Designing a nanobody against holo-[acyl-carrier-protein] synthase

The target is holo-[acyl-carrier-protein] synthase from Bacteroidota: MILGIGTDLVETARLARRLDDRQFLETVFTSAEIKYCLSKGHPEQHLAARFAAKEAYMKALGTGWSKHADFKEIEVQNSPEGGPLIVLSGATKRYFDKSELKDIFVSLSHTSQHAVAYIIITK

The starting nanobody, numbered sequentially along its chain, is: EVQLVESGGGVVQPGGSLRLSCAASGFTFSNYIMYWYRQAAGIERELIAAIGFLDSTKYVDSVKGRFTISRDNSENTMYLQMNSLRAEDTGLYYCARAKSGGRFNVNPEEMDSWGQGTLVTVSS

Backbone model:
């Protein structure tokens, strides 16, 4: 059963202006996310997609900006098949598990100008 | 040294408007989630609004549609535009920065920096 759905749209230029701001990147993204995105020809597109995924996750919970979600604890990984996965850690994962939620589904897309993420959380 | 200075408070009649400012210094303003709180006499500080990374915004239900949070990162200043003010909006308004830059924190005890506050009085 679906608990909630979330979506977020992010202008890639907003991430492009922050690519050399290491404090920002390390506050919002995990080391693995930073390494992956910066290895791409257009890092701002991949960072924007991951930022959108974190925002979409929080919207899908329906709690908004609650203490149950931290940007860095919502990690976007790539499966061996290449598709995106959400991996939770820390207090964010503990809340998810304590709430007896089941699955997180994510889809990402981007152009040169925008990135979008869709999140479905099941229970 | 982190400093937060609120301004723009005053006395206004019900239905009126005010615009609060929070000038920040001593840190990279755009790298933090920033908050507005208010405190009525005899009551604990309560969350009003927050502005996050890339300027996403959130509001408590009691102020949605009436208050607008925004910020100008080039001026290191955050704003709260308050419209359709009511008597229950009376209180001391604080801007705040969270202890953790990447965590959404609605608990006042999770803030590491506060301004001195600016007083808003809504009275007929």
């Amino acid at each position: 059963m679906i608990l909630g759905i979330g979506t977020d749209l992010v202008e890639t230029a907003r991430l492009a202006r922050r690519l050399d701001d290491r404090q920002f990147l390390e506050t919002v993204f995990t080391s693995a996310e930073i390494k992956y995105c910066l290895s791409k020809g257009h890092p701002e597109q991949h960072l924007a997609a991951r930022f959108a995924a974190k925002e979409a996750y929080m919207k899908a919970l329906g709690t908004g900006w609650s203490k149950h979600a931290d940007f860095k604890e919502i990690e976007v990984q790539n499966s061996p098949e290449g598709g995106p996965l959400i991996v939770l850690s820390g207090a964010t994962k503990r809340y998810f598990d304590k709430s007896e939620l089941k699955d997180i589904f994510v889809s990402l897309s981007h152009t040169s100008q925008h990135a979008v993420a869709y999140i479905i959380i099941t229970k | 040294e982190v400093q937060l200075v609120e301004s723009g408070g005053g006395v206004v009649q019900p239905g009126g408007s005010l615009r609060l400012s929070c000038a920040a210094s001593g840190f990279t303003f755009s790298n933090y989630i920033m908050y507005w709180y208010r405190q009525a006499a005899g009551i604990e500080r309560e969350l009003i609004a927050a502005i996050g990374f890339l300027d996403s915004t959130k509001y408590v239900d009691s102020v949605k549609g009436r208050f607008t949070i925004s910020r100008d990162n080039s001026e290191n200043t955050m704003y709260l535009q308050m419209n359709s003010l009511r008597a229950e909006d009376t209180g001391l308004y604080y801007c705040a920065r969270a202890k953790s830059g990447g965590r959404f924190n609605v608990n006042p005890e999770e803030m590491d920096s506060w301004g001195q506050g600016t007083l808003v009085t809504v009275s007929s």

All structures and binding outcomes described here come from computation, and none has been measured.

Round 1 makes two substitutions in the binder's CDR1: T to H at position 28 and I to M at position 33. T28 grazes target D21 and Q23, and I33 has no steady partner. With these changes, the binder is predicted to hold the target about as tightly as before. H28 only brushes target Q23, and M33 target F71, probably too lightly to matter. The starting design stays.

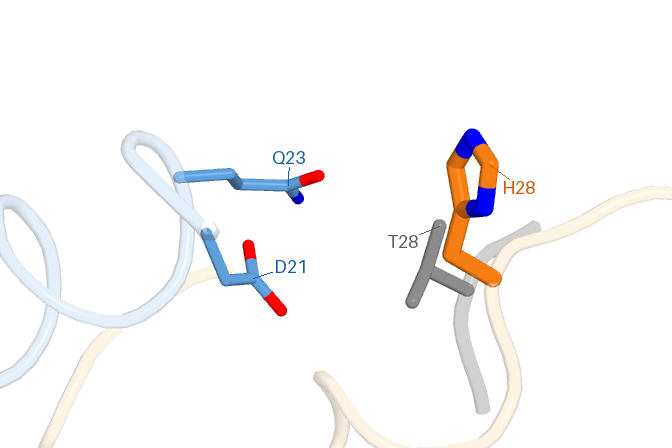
T to H at binder position 28, with the old side chain in gray, the new one in orange, and target D21 and Q23 in blue. These views use one predicted model apiece and draw its polar contacts as dashes; the description keeps to bonds found in a majority of the models.

Round 2 tries A to F at position 50 in CDR2 and F to I at position 104 in CDR3. A50 rests against target W65, and F104 against target M58, W65 and F71. This form is predicted to perform worse than the starting design and is dropped. Both new residues keep those partners, and I104 adds a backbone hydrogen bond with target A69, so the contacts do not explain the loss.

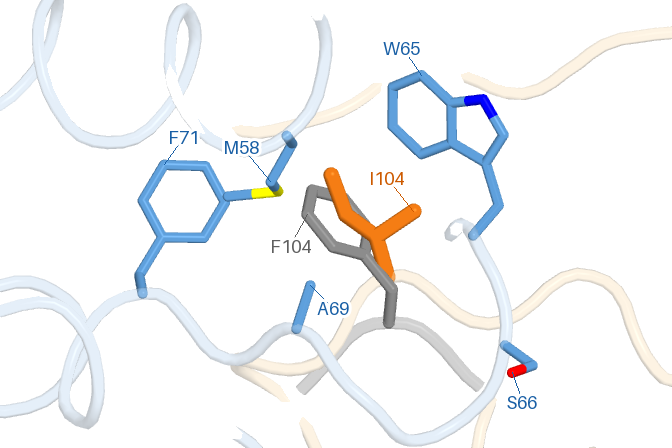
F to I at binder position 104, with target M58, W65, S66, A69 and F71.

Round 3 combines S to E at position 30, N to G at 31, F to L at 53 and F to W at 104. In CDR1, S30 and N31 hydrogen-bond to target R18, and N31 also meets target D21 and F24. F53, in CDR2, nestles among target F24, T27, V28, F51 and F71, while F104 lies on the patch around target M58. The variant is expected to bind far worse and is discarded. It cannot be placed reliably on the target, and no single substitution can be blamed.

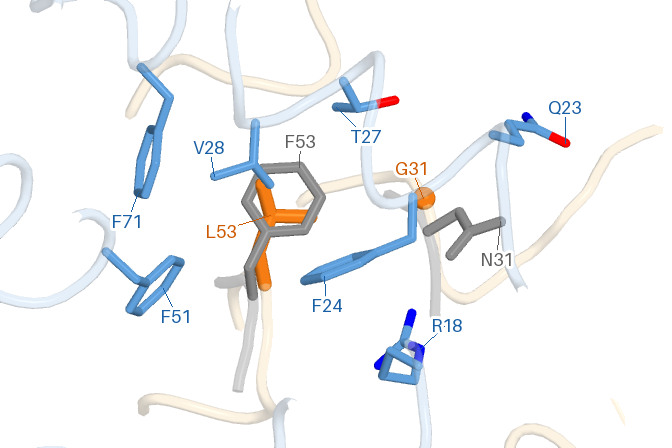
F to L at binder position 53 and N to G at 31, with target R18, Q23, F24, T27, V28, F51 and F71.

Round 4 changes CDR2, with D to G at position 55 and K to N at position 58. D55 skims target R14, and K58 lies along target G64 and W65. Predicted binding is looser, and the starting design stays. G55 remains near R14, while N58 keeps W65 but loses G64. The shorter side chain may cover this target loop less well, though losing a negative charge near R14 could also matter.

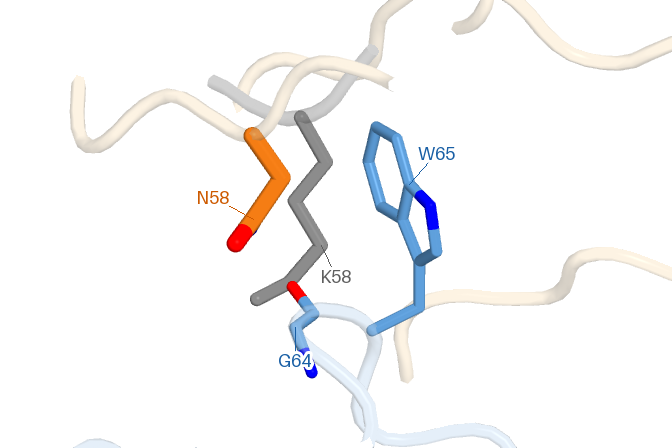
K to N at binder position 58, with target G64 and W65.

Round 5 makes N to L at position 31 and, in CDR3, R to L at 103, F to A at 104 and N to G at 105. N31 hydrogen-bonds to target R18 and D21, R103 leans on target D70, F104 covers target M58, W65 and F71, and N105 has no lasting contact. This form is computed to perform better and becomes the best design so far.

L31 gives up the hydrogen bonds and sits against target Q23 and F24, while L103 reaches target H68 as well as D70. A104 keeps M58 and W65 and forms a backbone hydrogen bond with target A69, with G105 skirting the same loop. Binder I33 now meets target F71, though binder S30 loses its backbone bond to R18. Smaller residues may let CDR3 settle closer while the leucines add nonpolar surface, but their shares cannot be separated.

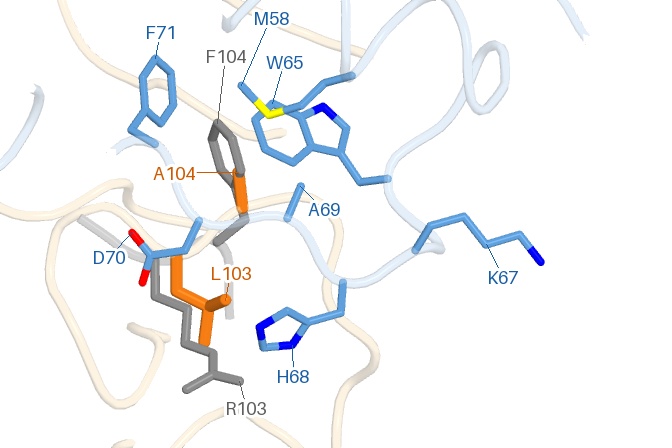
F to A at binder position 104 and R to L at 103, with target M58, W65, K67, H68, A69, D70 and F71.

Round 6 tries G to P at position 101 and V to G at position 106, both in CDR3. G101 lightly touches target T27, and V106 target W65 and K67. The variant is predicted to bind better, and both substitutions are carried forward. P101 only grazes target T27 and D70, and G106 target G64 and W65. Nearby, binder A104 gains target F71 while binder L103 loses D70. Proline restricts a backbone and glycine permits unusual turns, so the benefit may lie in loop shape.

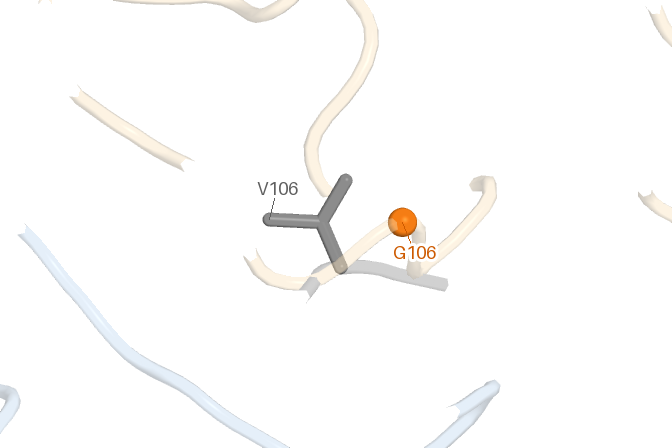
V to G at binder position 106, with no target residue close enough to be drawn.

Round 7 pairs F to L at position 53 with K to Q at position 58. F53 occupies its largely hydrophobic pocket, while K58 now only skims target T63 and G64. Modelled binding is about the same as for the best design so far, so neither is kept. L53 retains target F51 and F71 but loses F24, T27 and V28, and Q58 settles against target W65. A loss at one site may offset a gain at the other.

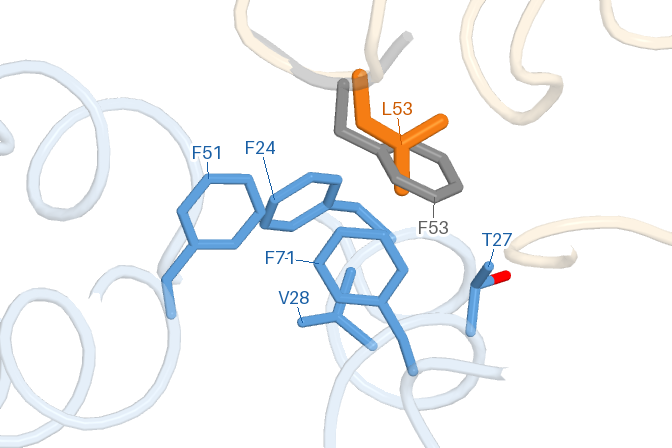
F to L at binder position 53, with target F24, T27, V28, F51 and F71.

Round 8 restores two starting residues, with L to N at position 31 and L to R at position 103. The leucines rest on target Q23 and H68, respectively. This form is predicted to perform far worse, and the leucines stay. N31 adds a hydrogen bond to Q23, but R103 leaves H68 and makes only glancing contacts. Target W65 gains some binder partners and loses binder L47, and the bond from binder E110 to H68 disappears. At least one leucine seems important, perhaps L103 by keeping CDR3 seated against H68.

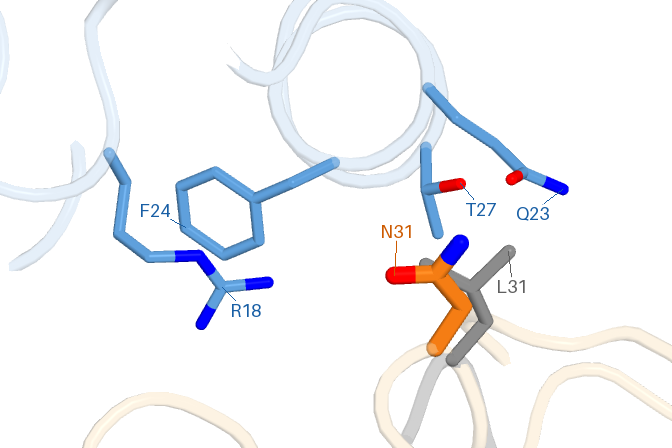
L to N at binder position 31, with target R18, Q23, F24 and T27.

Round 9 makes L to G at position 103 and E to L at position 110. Both CDR3 residues engage target H68, L103 by packing and E110 by a hydrogen bond. The variant is expected to bind worse and is set aside. G103 loses H68, and L110 touches it but has no polar side chain to bond with it. New contacts elsewhere, including a bond from binder S100 to target D70, apparently do not compensate, suggesting that the histidine favors having both a nonpolar neighbor and a polar partner.

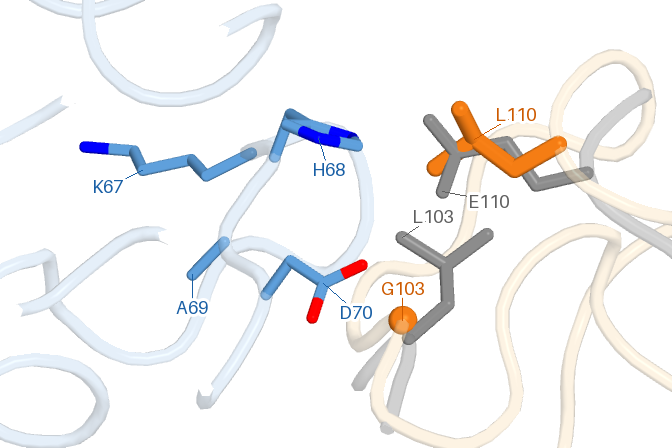
L to G at binder position 103 and E to L at 110, with target K67, H68, A69 and D70.

Round 10 tries L to I at position 103 and A to K at position 104. L103 contacts target H68, while A104 sits against target M58 and F71 and bonds to the backbone of target A69. The binder is expected to hold far more loosely, and the pair is dropped. K104 keeps those contacts and adds a salt bridge with target E55, while I103 shifts to target D70. However, the hydrogen bonds from binder S56 to E55 and binder E110 to H68 are lost. A new salt bridge may not repay the cost of burying a charge and displacing existing partners.

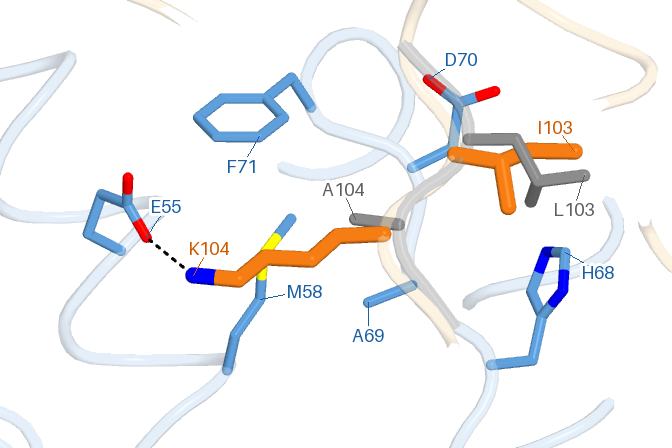
A to K at binder position 104 and L to I at 103, with target E55, M58, H68, A69, D70 and F71.

Round 11 makes L to E at position 31 and F to Y at position 53. L31 lies against target Q23, and F53 sits in its pocket. This form is computed to perform worse than the best design so far and is not kept. E31 still meets Q23, and Y53 keeps the pocket contacts except target T27. Both bring polar groups toward a largely nonpolar surface, where shedding water may be costly.

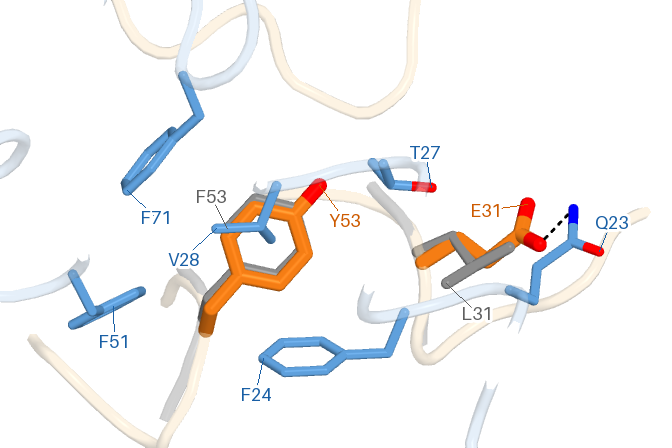
F to Y at binder position 53 and L to E at 31, with target Q23, F24, T27, V28, F51 and F71.

Round 12 combines L to K at position 54 in CDR2 with P to S at 101, G to R at 102 and N to L at 107 in CDR3. L54 lies against target R14, F24 and F51, and G102 shares a backbone hydrogen bond with target F71. P101 grazes target T27 and D70, and N107 target W65 and S66. The variant is predicted to bind far worse and is discarded. No dependable bound structure emerges, so charge at 54 and crowding at 102 are only possible causes.

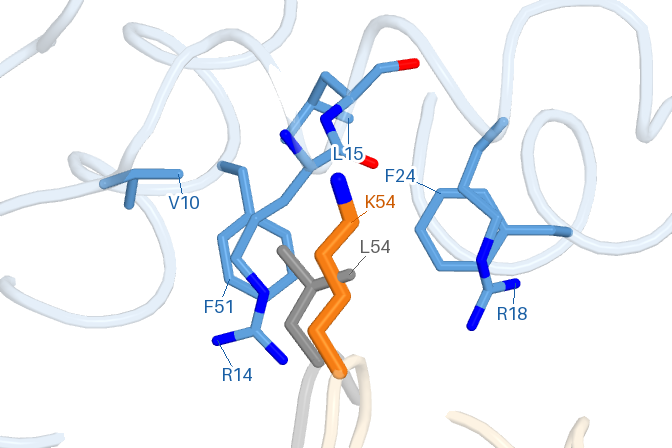
L to K at binder position 54, laid onto the earlier design's pose, with target V10, R14, L15, R18, F24 and F51.

Round 13 pairs K to Q at position 58 with S to K at position 100 in CDR3. K58 skims target T63 and G64, and S100 just reaches target D70. Predicted binding is tighter, making this the best design so far. Q58 rests on target W65 and hydrogen-bonds to its backbone, while K100 forms a salt bridge with D70. Binder D55 also gains a salt bridge with target R14 and binder L103 regains D70, though binder A104 loses target F71. Well-matched polar partners plausibly explain the gain, but neither substitution is tested alone.

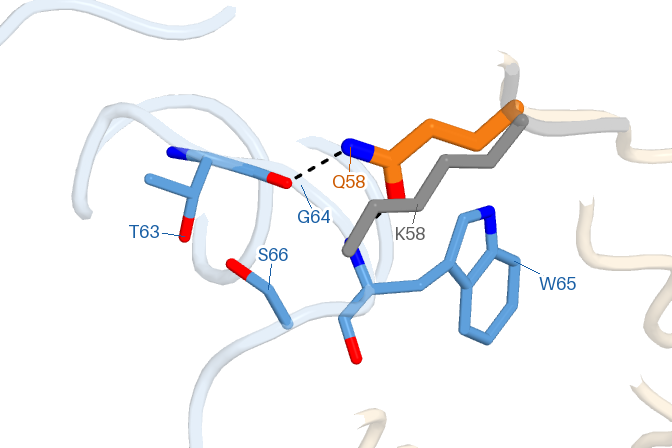
K to Q at binder position 58, with target T63, G64, W65 and S66.

Round 14 tries L to S at position 54 and N to T at position 107. L54 presses against target R14 and F51 and bonds to R14 through its backbone, while N107 brushes target S66. This form is predicted to perform far worse and is dropped. S54 hydrogen-bonds to R14 but loses the packing, and T107 stays marginal. The missing leucine surface is the likelier cause.

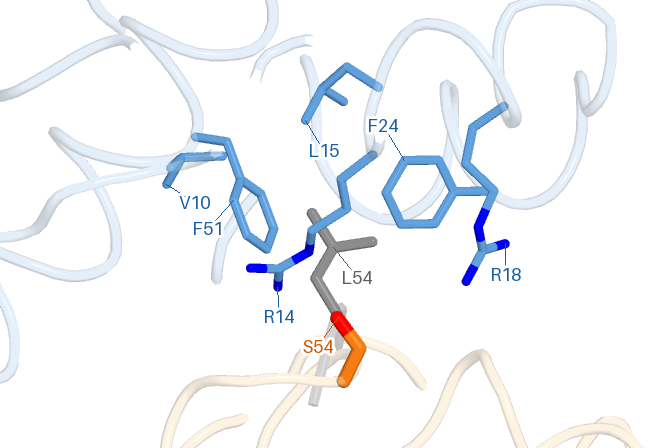
L to S at binder position 54, with target V10, R14, L15, R18, F24 and F51.

Round 15 makes D to G at position 55 and Q to D at position 58. D55 pairs with target R14, and Q58 both rests on and bonds to target W65. The variant is computed to bind worse and is not kept. G55 has no steady contact, and D58 keeps the hydrogen bond without the packing. Either loss could be responsible.

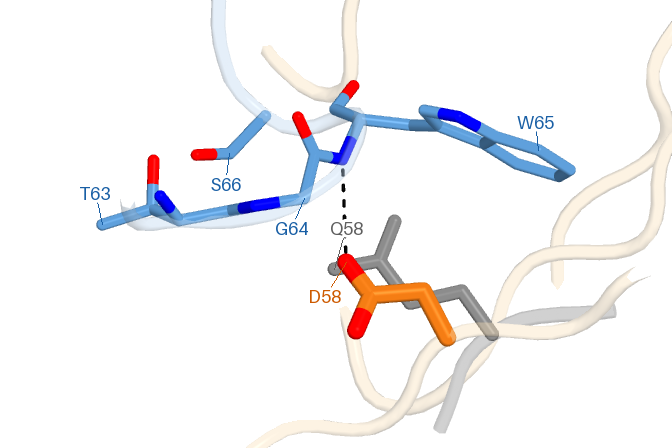
Q to D at binder position 58, with target T63, G64, W65 and S66.

The best design overall comes from round 13 and is predicted to bind far better than the start, with a confidently modelled interface. It gains L31, Q58, K100, P101, L103, A104, G105 and G106, and its sequence is: EVQLVESGGGVVQPGGSLRLSCAASGFTFSLYIMYWYRQAAGIERELIAAIGFLDSTQYVDSVKGRFTISRDNSENTMYLQMNSLRAEDTGLYYCARAKKPGLAGGNPEEMDSWGQGTLVTVSS

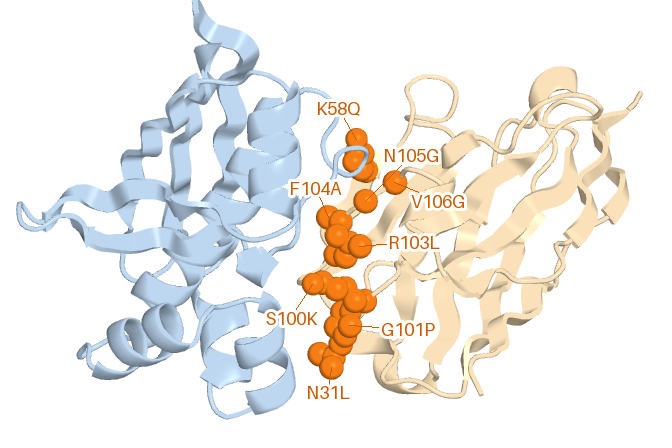
The whole final complex, with the target in pale blue, the binder in pale orange and the side chains that differ from the start as orange spheres.

Against this target, the predictions favor nonpolar binder side chains facing the helices: L31, F53 and L54 around target F24 and F51. Along the target loop from W65 to D70, they favor a compact CDR3 with P101 and small residues at 102 and 104 to 106, where backbone hydrogen bonds reach target F71, A69 and W65. Target H68 appears best served by binder L103 and E110 together. Polar pairs complete the interface: binder D55 with target R14, binder S56 with target E55, binder Q58 with target W65, and binder K100 with target D70.

The predictions disfavor variants that put polar or charged side chains at binder positions 31 or 54, add a hydroxyl at 53, replace L103, place bulk at 102 or 104, or combine glycine at 55 with a shortened side chain at 58. Because the substitutions come in groups, these preferences are firmer for the combinations than for any single residue.